The target is the YgiT-type zinc finger domain protein from Eubacteriales.

Target sequence: MIKKCFLCSGKTVKKLVTAENWWGDELTLIENVPAWVCDNCGEQYFEPEVCEELDRLRRTPPAAKRTIQIPVYNFPKTEYL

Starting antibody Fv, with VH and VL each numbered sequentially: VH: EVQLVQSGAEVKKPGESLKISCKGSGYDDVPIIIGWVRQMPGKGLEWMGMIDVDSSATRYSPSFQGQVTISADKSITTAYLQWSSLKASDTAMYYCARTPSWSSAAAMAPWGQGTLVTVSS VL: DIVMTQTPLSSPVTLGQPASISCRSSQSVLSFNGNIHLSWLQQRPGQPPRLLIYKASYRVSGVPDRFSGSGAGTDFTLKISRVEAEDVGVYYCMQGLKGQVTFGGGTKVEIK

The two are predicted to dock like this:
Amino acid sequence: MIKKCFLCSGKTVKKLVTAENWWGDELTLIENVPAWVCDNCGEQYFEPEVCEELDRLRRTPPAAKRTIQIPVYNFPKTEYL
Amino acid sequence: EVQLVQSGAEVKKPGESLKISCKGSGYDDVPIIIGWVRQMPGKGLEWMGMIDVDSSATRYSPSFQGQVTISADKSITTAYLQWSSLKASDTAMYYCARTPSWSSAAAMAPWGQGTLVTVSS
Amino acid sequence: DIVMTQTPLSSPVTLGQPASISCRSSQSVLSFNGNIHLSWLQQRPGQPPRLLIYKASYRVSGVPDRFSGSGAGTDFTLKISRVEAEDVGVYYCMQGLKGQVTFGGGTKVEIK
């Protein structure tokens, strides 16, 4: 149980988050991860068992539930500004 | 209240092995994730990698992958940094620091006092 | 790798006057969830680094309020509103996106 934010001393609340699991430039999202979240700064804390599972998923990812594609655009030319 | 205490300074010759330690103390319920940082004399900071002490899950900087071994012993809340064969260029101050989140490695606090490693003929 | 570039390399400051340190990243340090993985460290002479600011603008507990961080995208700033003698040292920005950490080259703050 993590009751207090380590960095800002705010109160933490347990909830489910979407964790970002990186491997190089590849991002995998893991939904419904239990975390303690600071209500002041938003820092997320995972208990050791959760950290172990996230690391396992990063190294040996299962078949994806789904994939998403995110378009990337340039801002129009800055000459207007 | 969490503190990181590192092992003492080392003077070694090229080709020798070395294992330095970073022991955590103080009770809290925040996961113990330890990062290692090198600072060569007169130079800036270089991240080497990190380890979750409880699970031994590790992540290395690409620059240090294969150059060092990061390990842990959770029974004594200790992380280790190890070289199989030291080089003169390994002469540096080595810091450990705790990150409170596996997913947010940049929030490193507290820091250990540092271990000076000197490698010379 | 995300390269962190700090300016200036040296910032001599009169006691009680402000100091401003810039950090630029080679790519965005914003995560998918909108978190900014940007921190500032202070290293006083002969001491280990100390975390001052995380998530670009949040002060760690116990850091004086004369330290403030700001920025977004790739451009970040650390400000010291009134420099004190104890603020002498080297300041580093650092990023932690993608579970990898890189540091800026450092900015030396000194009293002139």
């Amino acid at each position: 149980m993590i009751k207090k934010c380590f960095l800002c001393s705010g109160k933490t609340v347990k909830k489910l988050v979407t964790a970002e699991n990186w491997w190089g430039d590849e991002l995998t999202l893991i939904e419904n991860v239990p975390a303690w979240v600071c209500d002041n700064c938003g820092e997320q804390y995972f208990e050791p068992e959760v950290c172990e599972e996230l690391d396992r998923l990063r190294r040996t990812p299962p078949a994806a539930k789904r994939t998403i594609q995110i378009p990337v655009y340039n801002f129009p030319k800055t000459e207007y500004l | 209240e969490v503190q990181l205490v590192q092992s003492g300074a080392e003077v070694k010759k090229p080709g020798e092995s070395l294992k330095i330690s970073c022991k955590g103390s103080g009770y809290d319920d925040v996961p113990i994730i330890i990062g290692w940082v090198r600072q060569m004399p007169g130079k800036g900071l270089e991240w080497m990698g990190m380890i979750d002490v409880d699970s031994s899950a590790t992540r290395y900087s690409p620059s240090f992958q294969g150059q060092v071994t990061i390990s842990a012993d959770k029974s004594i809340t200790t992380a280790y940094l190890q070289w199989s064969s030291l080089k003169a260029s390994d002469t540096a101050m080595y810091y450990c620091a705790r990150t409170p989140s596996w997913s947010s490695a940049a929030a490193m606090a507290p820091w250990g006092q540092g271990t000076l490693v000197t490698v010379s003929s | 790798d995300i390269v962190m570039t700090q300016t200036p390399l040296s910032s001599p400051v009169t006691l009680g006057q402000p100091a401003s340190i810039s950090c630029r990243s080679s790519q965005s340090v914003l995560s998918f969830n909108g978190n900014i993985h940007l921190s500032w460290l202070q290293q006083r002479p002969g001491q280990p680094p100390r975390l001052l600011i995380y998530k670009a603008s949040y002060r760690v507990s116990g850091v004086p309020d004369r330290f403030s961080g700001s920025g977004a995208g790739t451009d970040f700033t650390l400000k010291i509103s009134r420099v004190e003698a104890e603020d002498v040292g080297v300041y580093y920005c650092m990023q932690g996106l993608k579970g990898q950490v890189t540091f800026g080259g450092g900015t030396k703050v000194e009293i002139k």

All complexes described here are computed models, and the binding outcomes drawn from them are predictions, not measurements.

The first step is VH P31A, in CDR-H1, and predicted affinity increases. VH Pro31 rests against target Glu47, whereas alanine packs against target Cys51 and forms a main-chain hydrogen bond with the backbone of target Phe46. VH Trp102 also gains contact with target Arg58. Proline has no amide hydrogen and restricts the backbone, so alanine probably frees the loop to pair with the target while adding little bulk. The mutation joins the parent sequence.

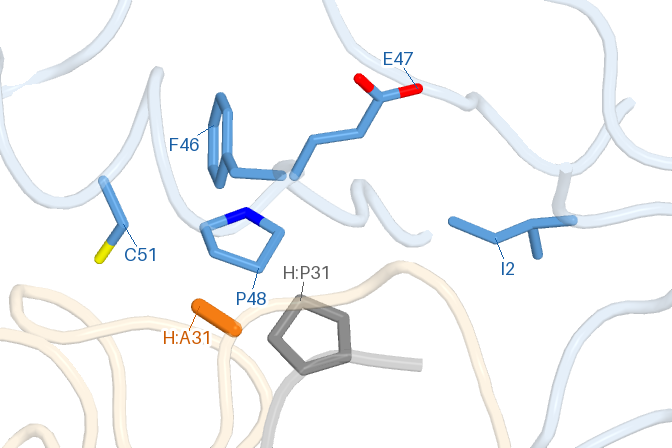
VH P31A, with the old side chain in gray, the new one in orange, and target Ile2, Phe46, Glu47, Pro48 and Cys51 in blue. The close-ups each come from a single predicted structure, whose polar contacts are dashed; the text follows the consensus of the predictions, so the two can differ.

VL N33S, in CDR-L1, leaves predicted affinity about the same. Like asparagine, serine hydrogen-bonds to target Glu20 through both backbone and side chain, although it no longer packs against that residue. The shorter polar group seems an adequate substitute, but the parent sequence keeps asparagine.

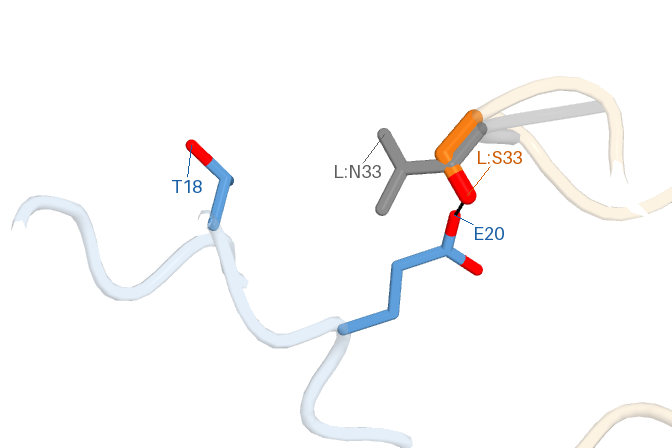
VL N33S beside target Thr18 and Glu20.

The calculation is essentially indifferent to VL R59L, in CDR-L2. The arginine only grazes target Leu7 and Cys8, and leucine only grazes Cys8. At this edge of the interface, exchanging a charge for a hydrocarbon apparently matters little, and the mutation is not retained.

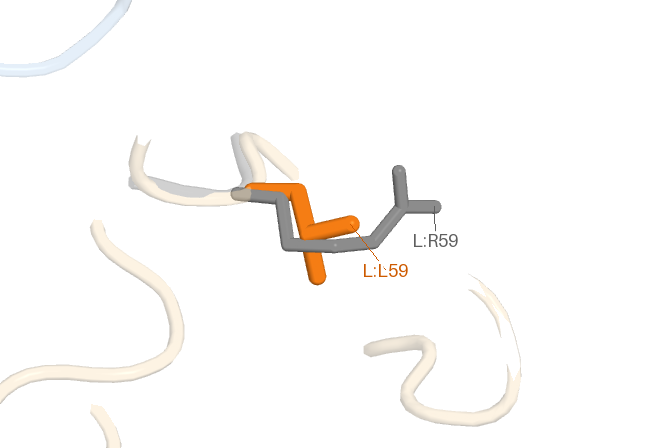
VL R59L, with no target residue near enough to be drawn.

With VH A31Q, predicted affinity decreases. Glutamine preserves the backbone hydrogen bond to target Phe46 and the packing against target Cys51, so its own contacts do not explain the result. Nearby, however, VH Asp29 loses a hydrogen bond to the backbone of target Met1, which suggests that the loop adjusts to accommodate the longer side chain. Alanine stays.

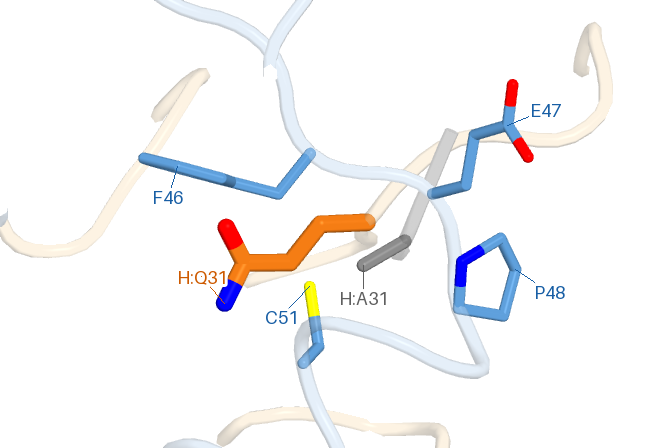
VH A31Q among target Phe46, Glu47, Pro48 and Cys51.

The next step, VH S103A in CDR-H3, makes no appreciable difference to predicted affinity. The serine lies at the margin of target Glu20 and Trp22, and alanine has no persistent contact with the target. The hydroxyl therefore appears dispensable, though removing it earns nothing. The parent sequence is unchanged.

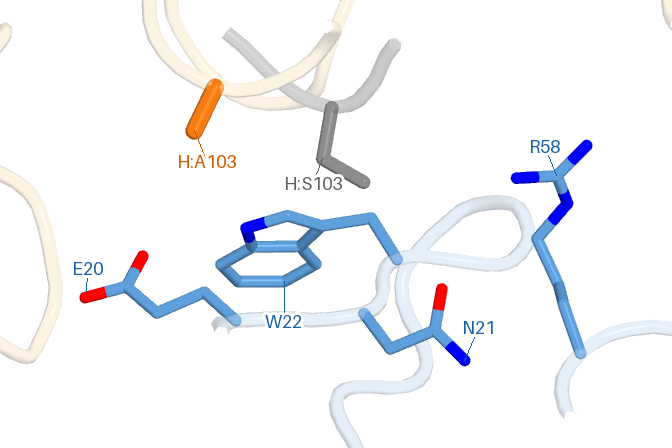
VH S103A with target Glu20, Asn21, Trp22 and Arg58.

VH D52S, in CDR-H2, is favored by the calculation. VH Asp52 places its carboxylate close to that of Asp55, on a target helix, whereas serine forms a hydrogen bond with the same residue. The likely benefit is that a small, neutral hydroxyl relieves the repulsion between like charges and gives the target's acid a partner without crowding it. The mutation is carried forward.

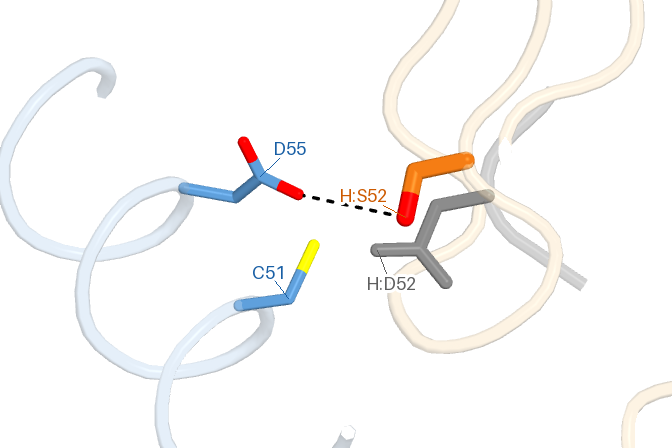
VH D52S beside target Cys51 and Asp55.

Predicted affinity increases with VH R98F, at the base of CDR-H3. Both arginine and phenylalanine pack against target Phe6, so the partner is the same and the chemistry differs. A rigid, uncharged ring plausibly suits this aromatic neighbor better than a flexible side chain whose charge needs solvation. New packing of VH Ala31 against target Phe46, and of VL Leu51 against target Leu7, may also contribute. The parent sequence now carries VH P31A/D52S/R98F.

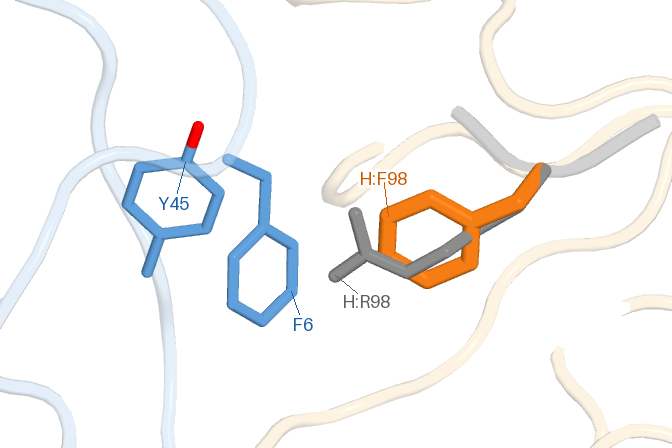
VH R98F with target Phe6 and Tyr45.

VL N33L is neither favored nor disfavored by the calculation. Leucine gives up the side-chain hydrogen bond to target Glu20, but retains the backbone bond and the packing there and also reaches target Thr18. Meanwhile VL Ser31 gains a hydrogen bond to target Glu20. The gains may simply offset the loss, and leucine is not adopted.

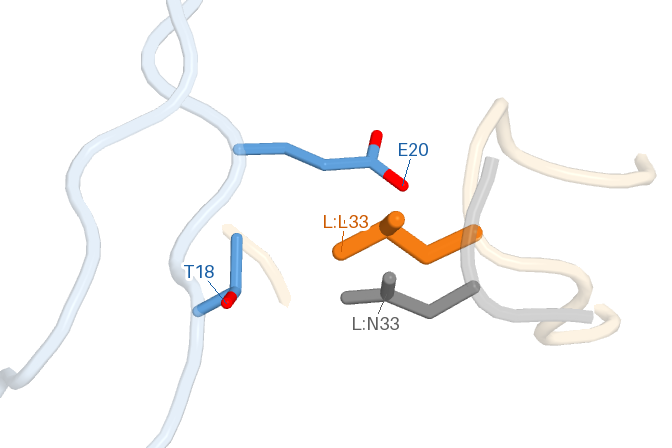
VL N33L next to target Thr18 and Glu20.

After VL S61A, in CDR-L2, predicted affinity is much as before. Alanine maintains the main-chain hydrogen bond with target Leu7 and the contact with target Cys8. The hydrogen bond to target Ser9 disappears, as does the packing of VL Leu51 against target Leu7. Neither seems to contribute much, perhaps because water can satisfy the target's serine equally well and the packing is marginal. VL Ser61 remains.

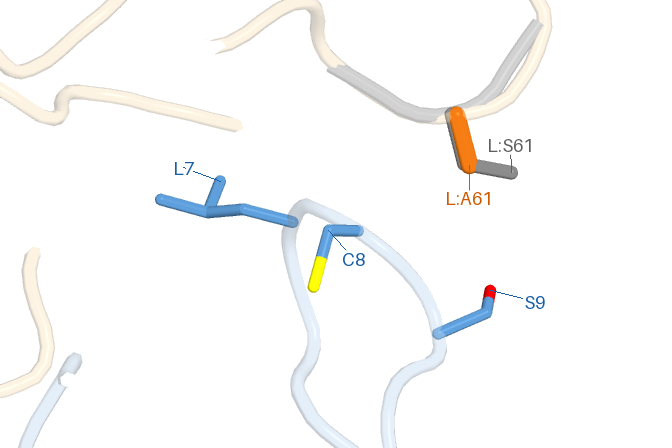
VL S61A alongside target Leu7, Cys8 and Ser9.

VH T58I, in CDR-H2, is neutral in the calculation. Neither threonine nor isoleucine makes lasting contact with the target. In the other chain, VL Phe32 picks up a contact with target Ile68, with no evident benefit. The mutation is set aside.

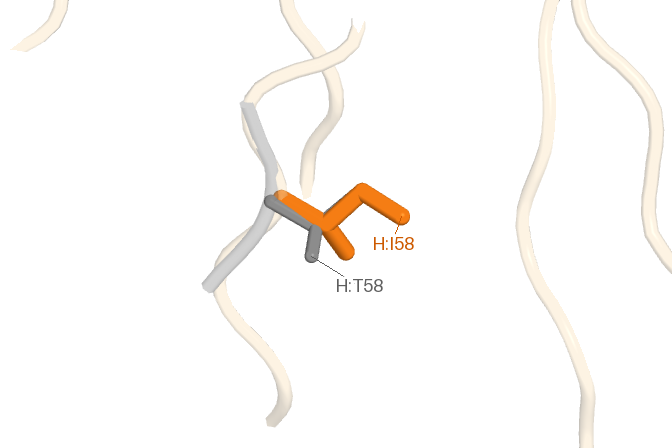
VH T58I, with no target residue within drawing range.

Predicted affinity decreases sharply with VH S55R, also in CDR-H2. The serine fits against target Glu52 and Asp55 and hydrogen-bonds to the latter. Arginine might seem a natural partner for these acids, yet it holds no stable contact with the target. The salt bridge from VH Lys74 to target Glu52 is lost too, along with the packing of VH Ala31 against target Phe46 and of VL Leu51 against target Leu7. The site probably lacks room for so long a side chain, and serine is kept.

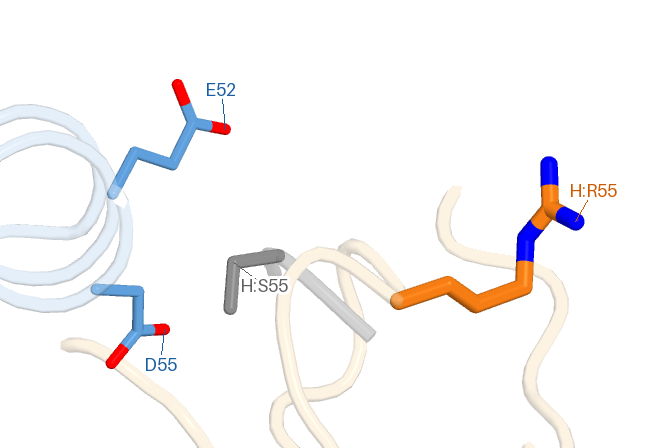
VH S55R with target Glu52 and Asp55.

The calculation strongly disfavors VH A31L. Leucine still touches target Cys51, but loses both the backbone hydrogen bond and the packing with target Phe46. In CDR-H2, VH Ser55 loses contact with target Glu52, and VH Ala57 with target Asp55. The branched side chain appears to wedge the surfaces apart, at a cost that easing the repulsion between VH Asp54 and target Glu52 does not repay. The parent sequence stands.

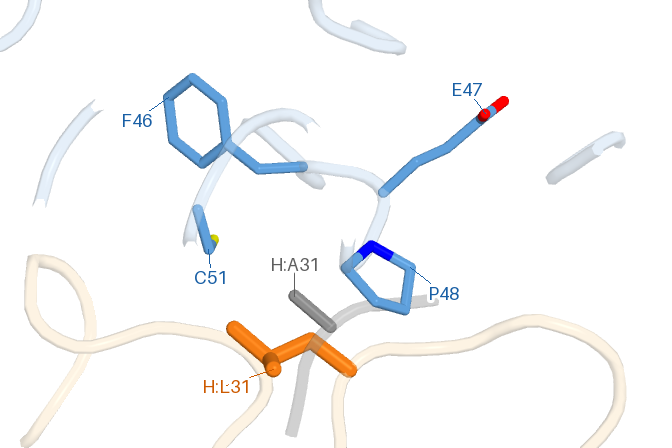
VH A31L among target Phe46, Glu47, Pro48 and Cys51.

VL K98Q, in CDR-L3, has little effect on predicted affinity. Lysine lies against target Trp22 and forms a salt bridge with target Asp25. Glutamine instead contacts target Gly24, with a hydrogen bond between their backbones, while VL Leu51 loses touch with target Leu7. An ion pair must pay for shedding water, which may be why the neutral arrangement serves about as well. Lysine is retained.

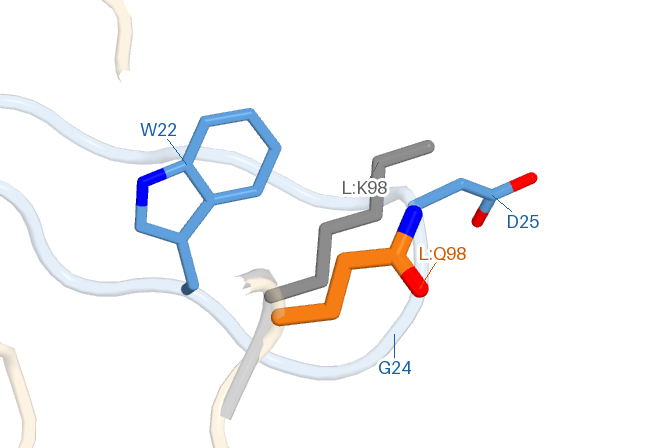
VL K98Q near target Trp22, Gly24 and Asp25.

The framework mutation VL Y54V is disfavored by the calculation. Tyrosine spans target Leu7, Cys41 and Glu43, of which valine reaches only Leu7. The neighboring VL Lys55 loses its salt bridge to target Glu43, and packing lapses between VL Leu51 and target Leu7 and between VH Ala31 and target Phe46. The broad ring probably both covers this patch and helps position its neighbors, and it stays in the parent sequence.

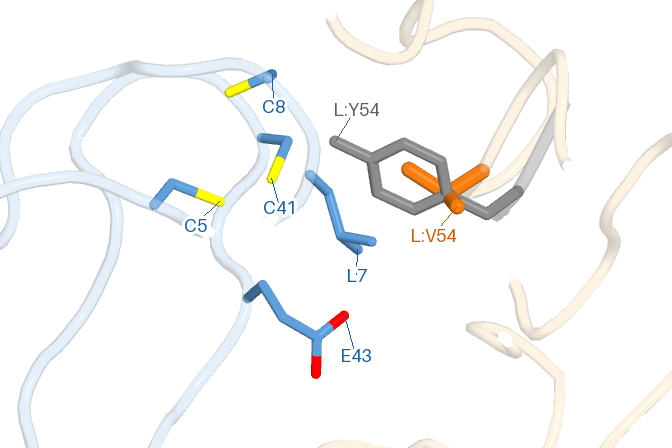
VL Y54V with target Cys5, Leu7, Cys8, Cys41 and Glu43.

VH A31K brings a large decrease in predicted affinity. Lysine keeps the contact with target Cys51 and adds a salt bridge to target Asp55, but forfeits the backbone hydrogen bond and packing with target Phe46. VH Asp54 also parts from target Pro48 and Glu52, and VH Ser55 from target Glu52. Size is the likely problem: glutamine, leucine and lysine all fare worse than alanine, and the penalty is greatest where the backbone bond breaks. The mutation is discarded.

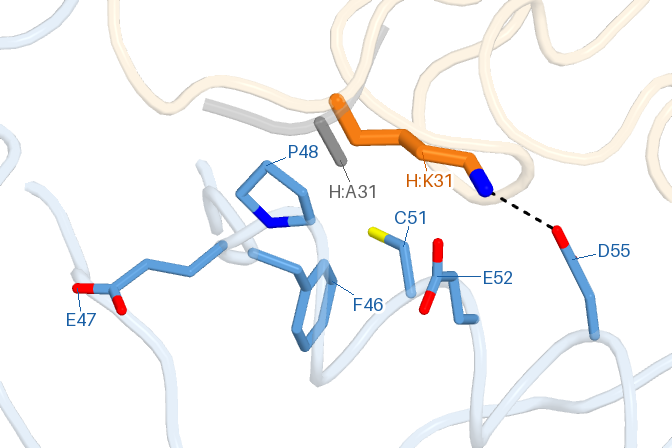
VH A31K among target Phe46, Glu47, Pro48, Cys51, Glu52 and Asp55.

With VH S55Y, predicted affinity decreases. Tyrosine packs against target Cys51, Glu52 and Asp55, and trades serine's hydrogen bond to Asp55 for one to the Cys51 backbone. Elsewhere, VH Val2 loses its packing against target Phe6 and VH Ala31 against target Phe46, although VH Asp54 is no longer close to the like charge of target Glu52. As with arginine, bulk here seems to disturb the wider fit, and tyrosine's local contacts may explain its smaller penalty. Serine remains.

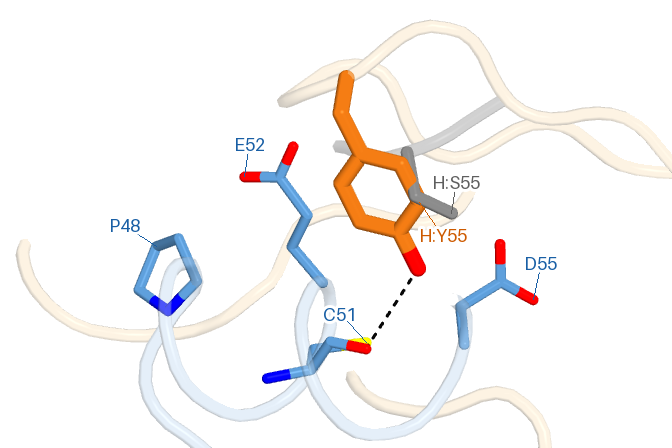
VH S55Y beside target Pro48, Cys51, Glu52 and Asp55.

Predicted affinity holds roughly steady with VL N33F. The ring packs against target Thr18, Glu20 and Leu29, and the backbone bond to Glu20 persists. Asparagine's side-chain bond is gone, but VL Ser31 again supplies one to target Glu20. Against this, VL Lys55 loses its hydrogen bond to the backbone of target Gly42, and VL Leu51 its contact with target Leu7. The position seems to accept varied side chains without rewarding them, and the mutation is not kept.

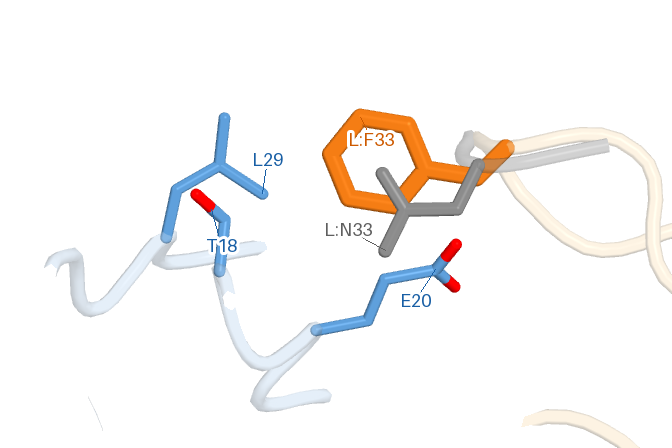
VL N33F with target Thr18, Glu20 and Leu29.

The calculation disfavors VH S52R. In place of serine's hydrogen bond to target Asp55, arginine forms salt bridges with target Glu52 and Asp55 and touches Cys51. Packing is lost, however, between VH Val2 and target Phe6, VH Ala31 and target Phe46, and VH Asp54 and target Pro48. Since serine outranks both aspartate and arginine, a compact neutral group probably suits this site better than even a complementary charge on a long side chain. VH Ser52 is retained.

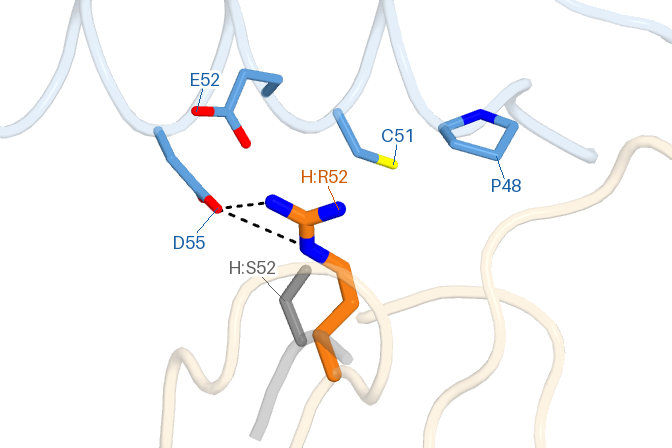
VH S52R among target Pro48, Cys51, Glu52 and Asp55.

The highest-ranked design of the series is VH P31A/D52S/R98F, with VL unchanged. The calculation favors it over the starting design by a wide margin, and its interface is modeled with moderate confidence.

Final sequence: VH: EVQLVQSGAEVKKPGESLKISCKGSGYDDVAIIIGWVRQMPGKGLEWMGMISVDSSATRYSPSFQGQVTISADKSITTAYLQWSSLKASDTAMYYCAFTPSWSSAAAMAPWGQGTLVTVSS VL: DIVMTQTPLSSPVTLGQPASISCRSSQSVLSFNGNIHLSWLQQRPGQPPRLLIYKASYRVSGVPDRFSGSGAGTDFTLKISRVEAEDVGVYYCMQGLKGQVTFGGGTKVEIK

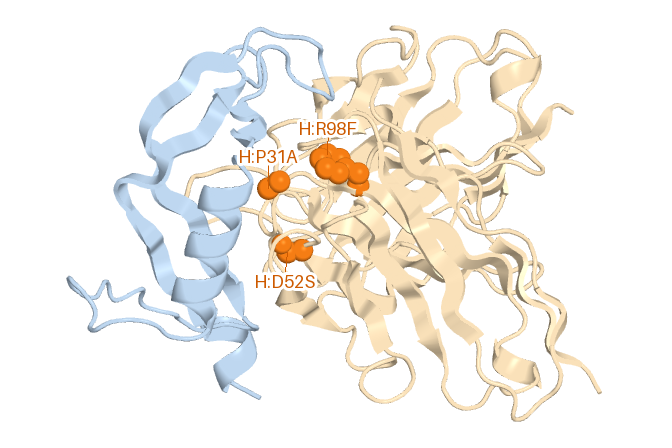
The whole final complex, with the target in pale blue, the binder in pale orange and the side chains of VH P31A/D52S/R98F as orange spheres.

Against this target, the predictions favor small side chains where VH meets target Phe46 and the acidic helix bearing Glu52 and Asp55. Alanine at VH 31 allows backbone pairing with target Phe46, and serines at VH 52 and 55 hydrogen-bond to target Asp55. Around target Phe6 and Leu7 they favor aromatic rings: phenylalanine at VH 98 against Phe6, and tyrosine at VL 54 across Leu7, Cys41 and Glu43. Other modeled contacts, including VH Val30 and Pro100 with target Tyr45, VL Phe32 with target Leu27 and Leu29, and VL Lys55 with target Glu43, involve positions that are not varied, so their preferences remain open.

The calculation tolerates the substitutions tried at VL 33, 59, 61 and 98 and at VH 58 and 103, with no clear gain. It disfavors proline or a large residue at VH 31, aspartate or arginine at VH 52, bulk at VH 55, and trimming the ring at VL 54. Above all, the acidic helix does not reward the long cationic side chains tried against it: even where they form salt bridges, predicted affinity is higher with small residues that preserve the close fit.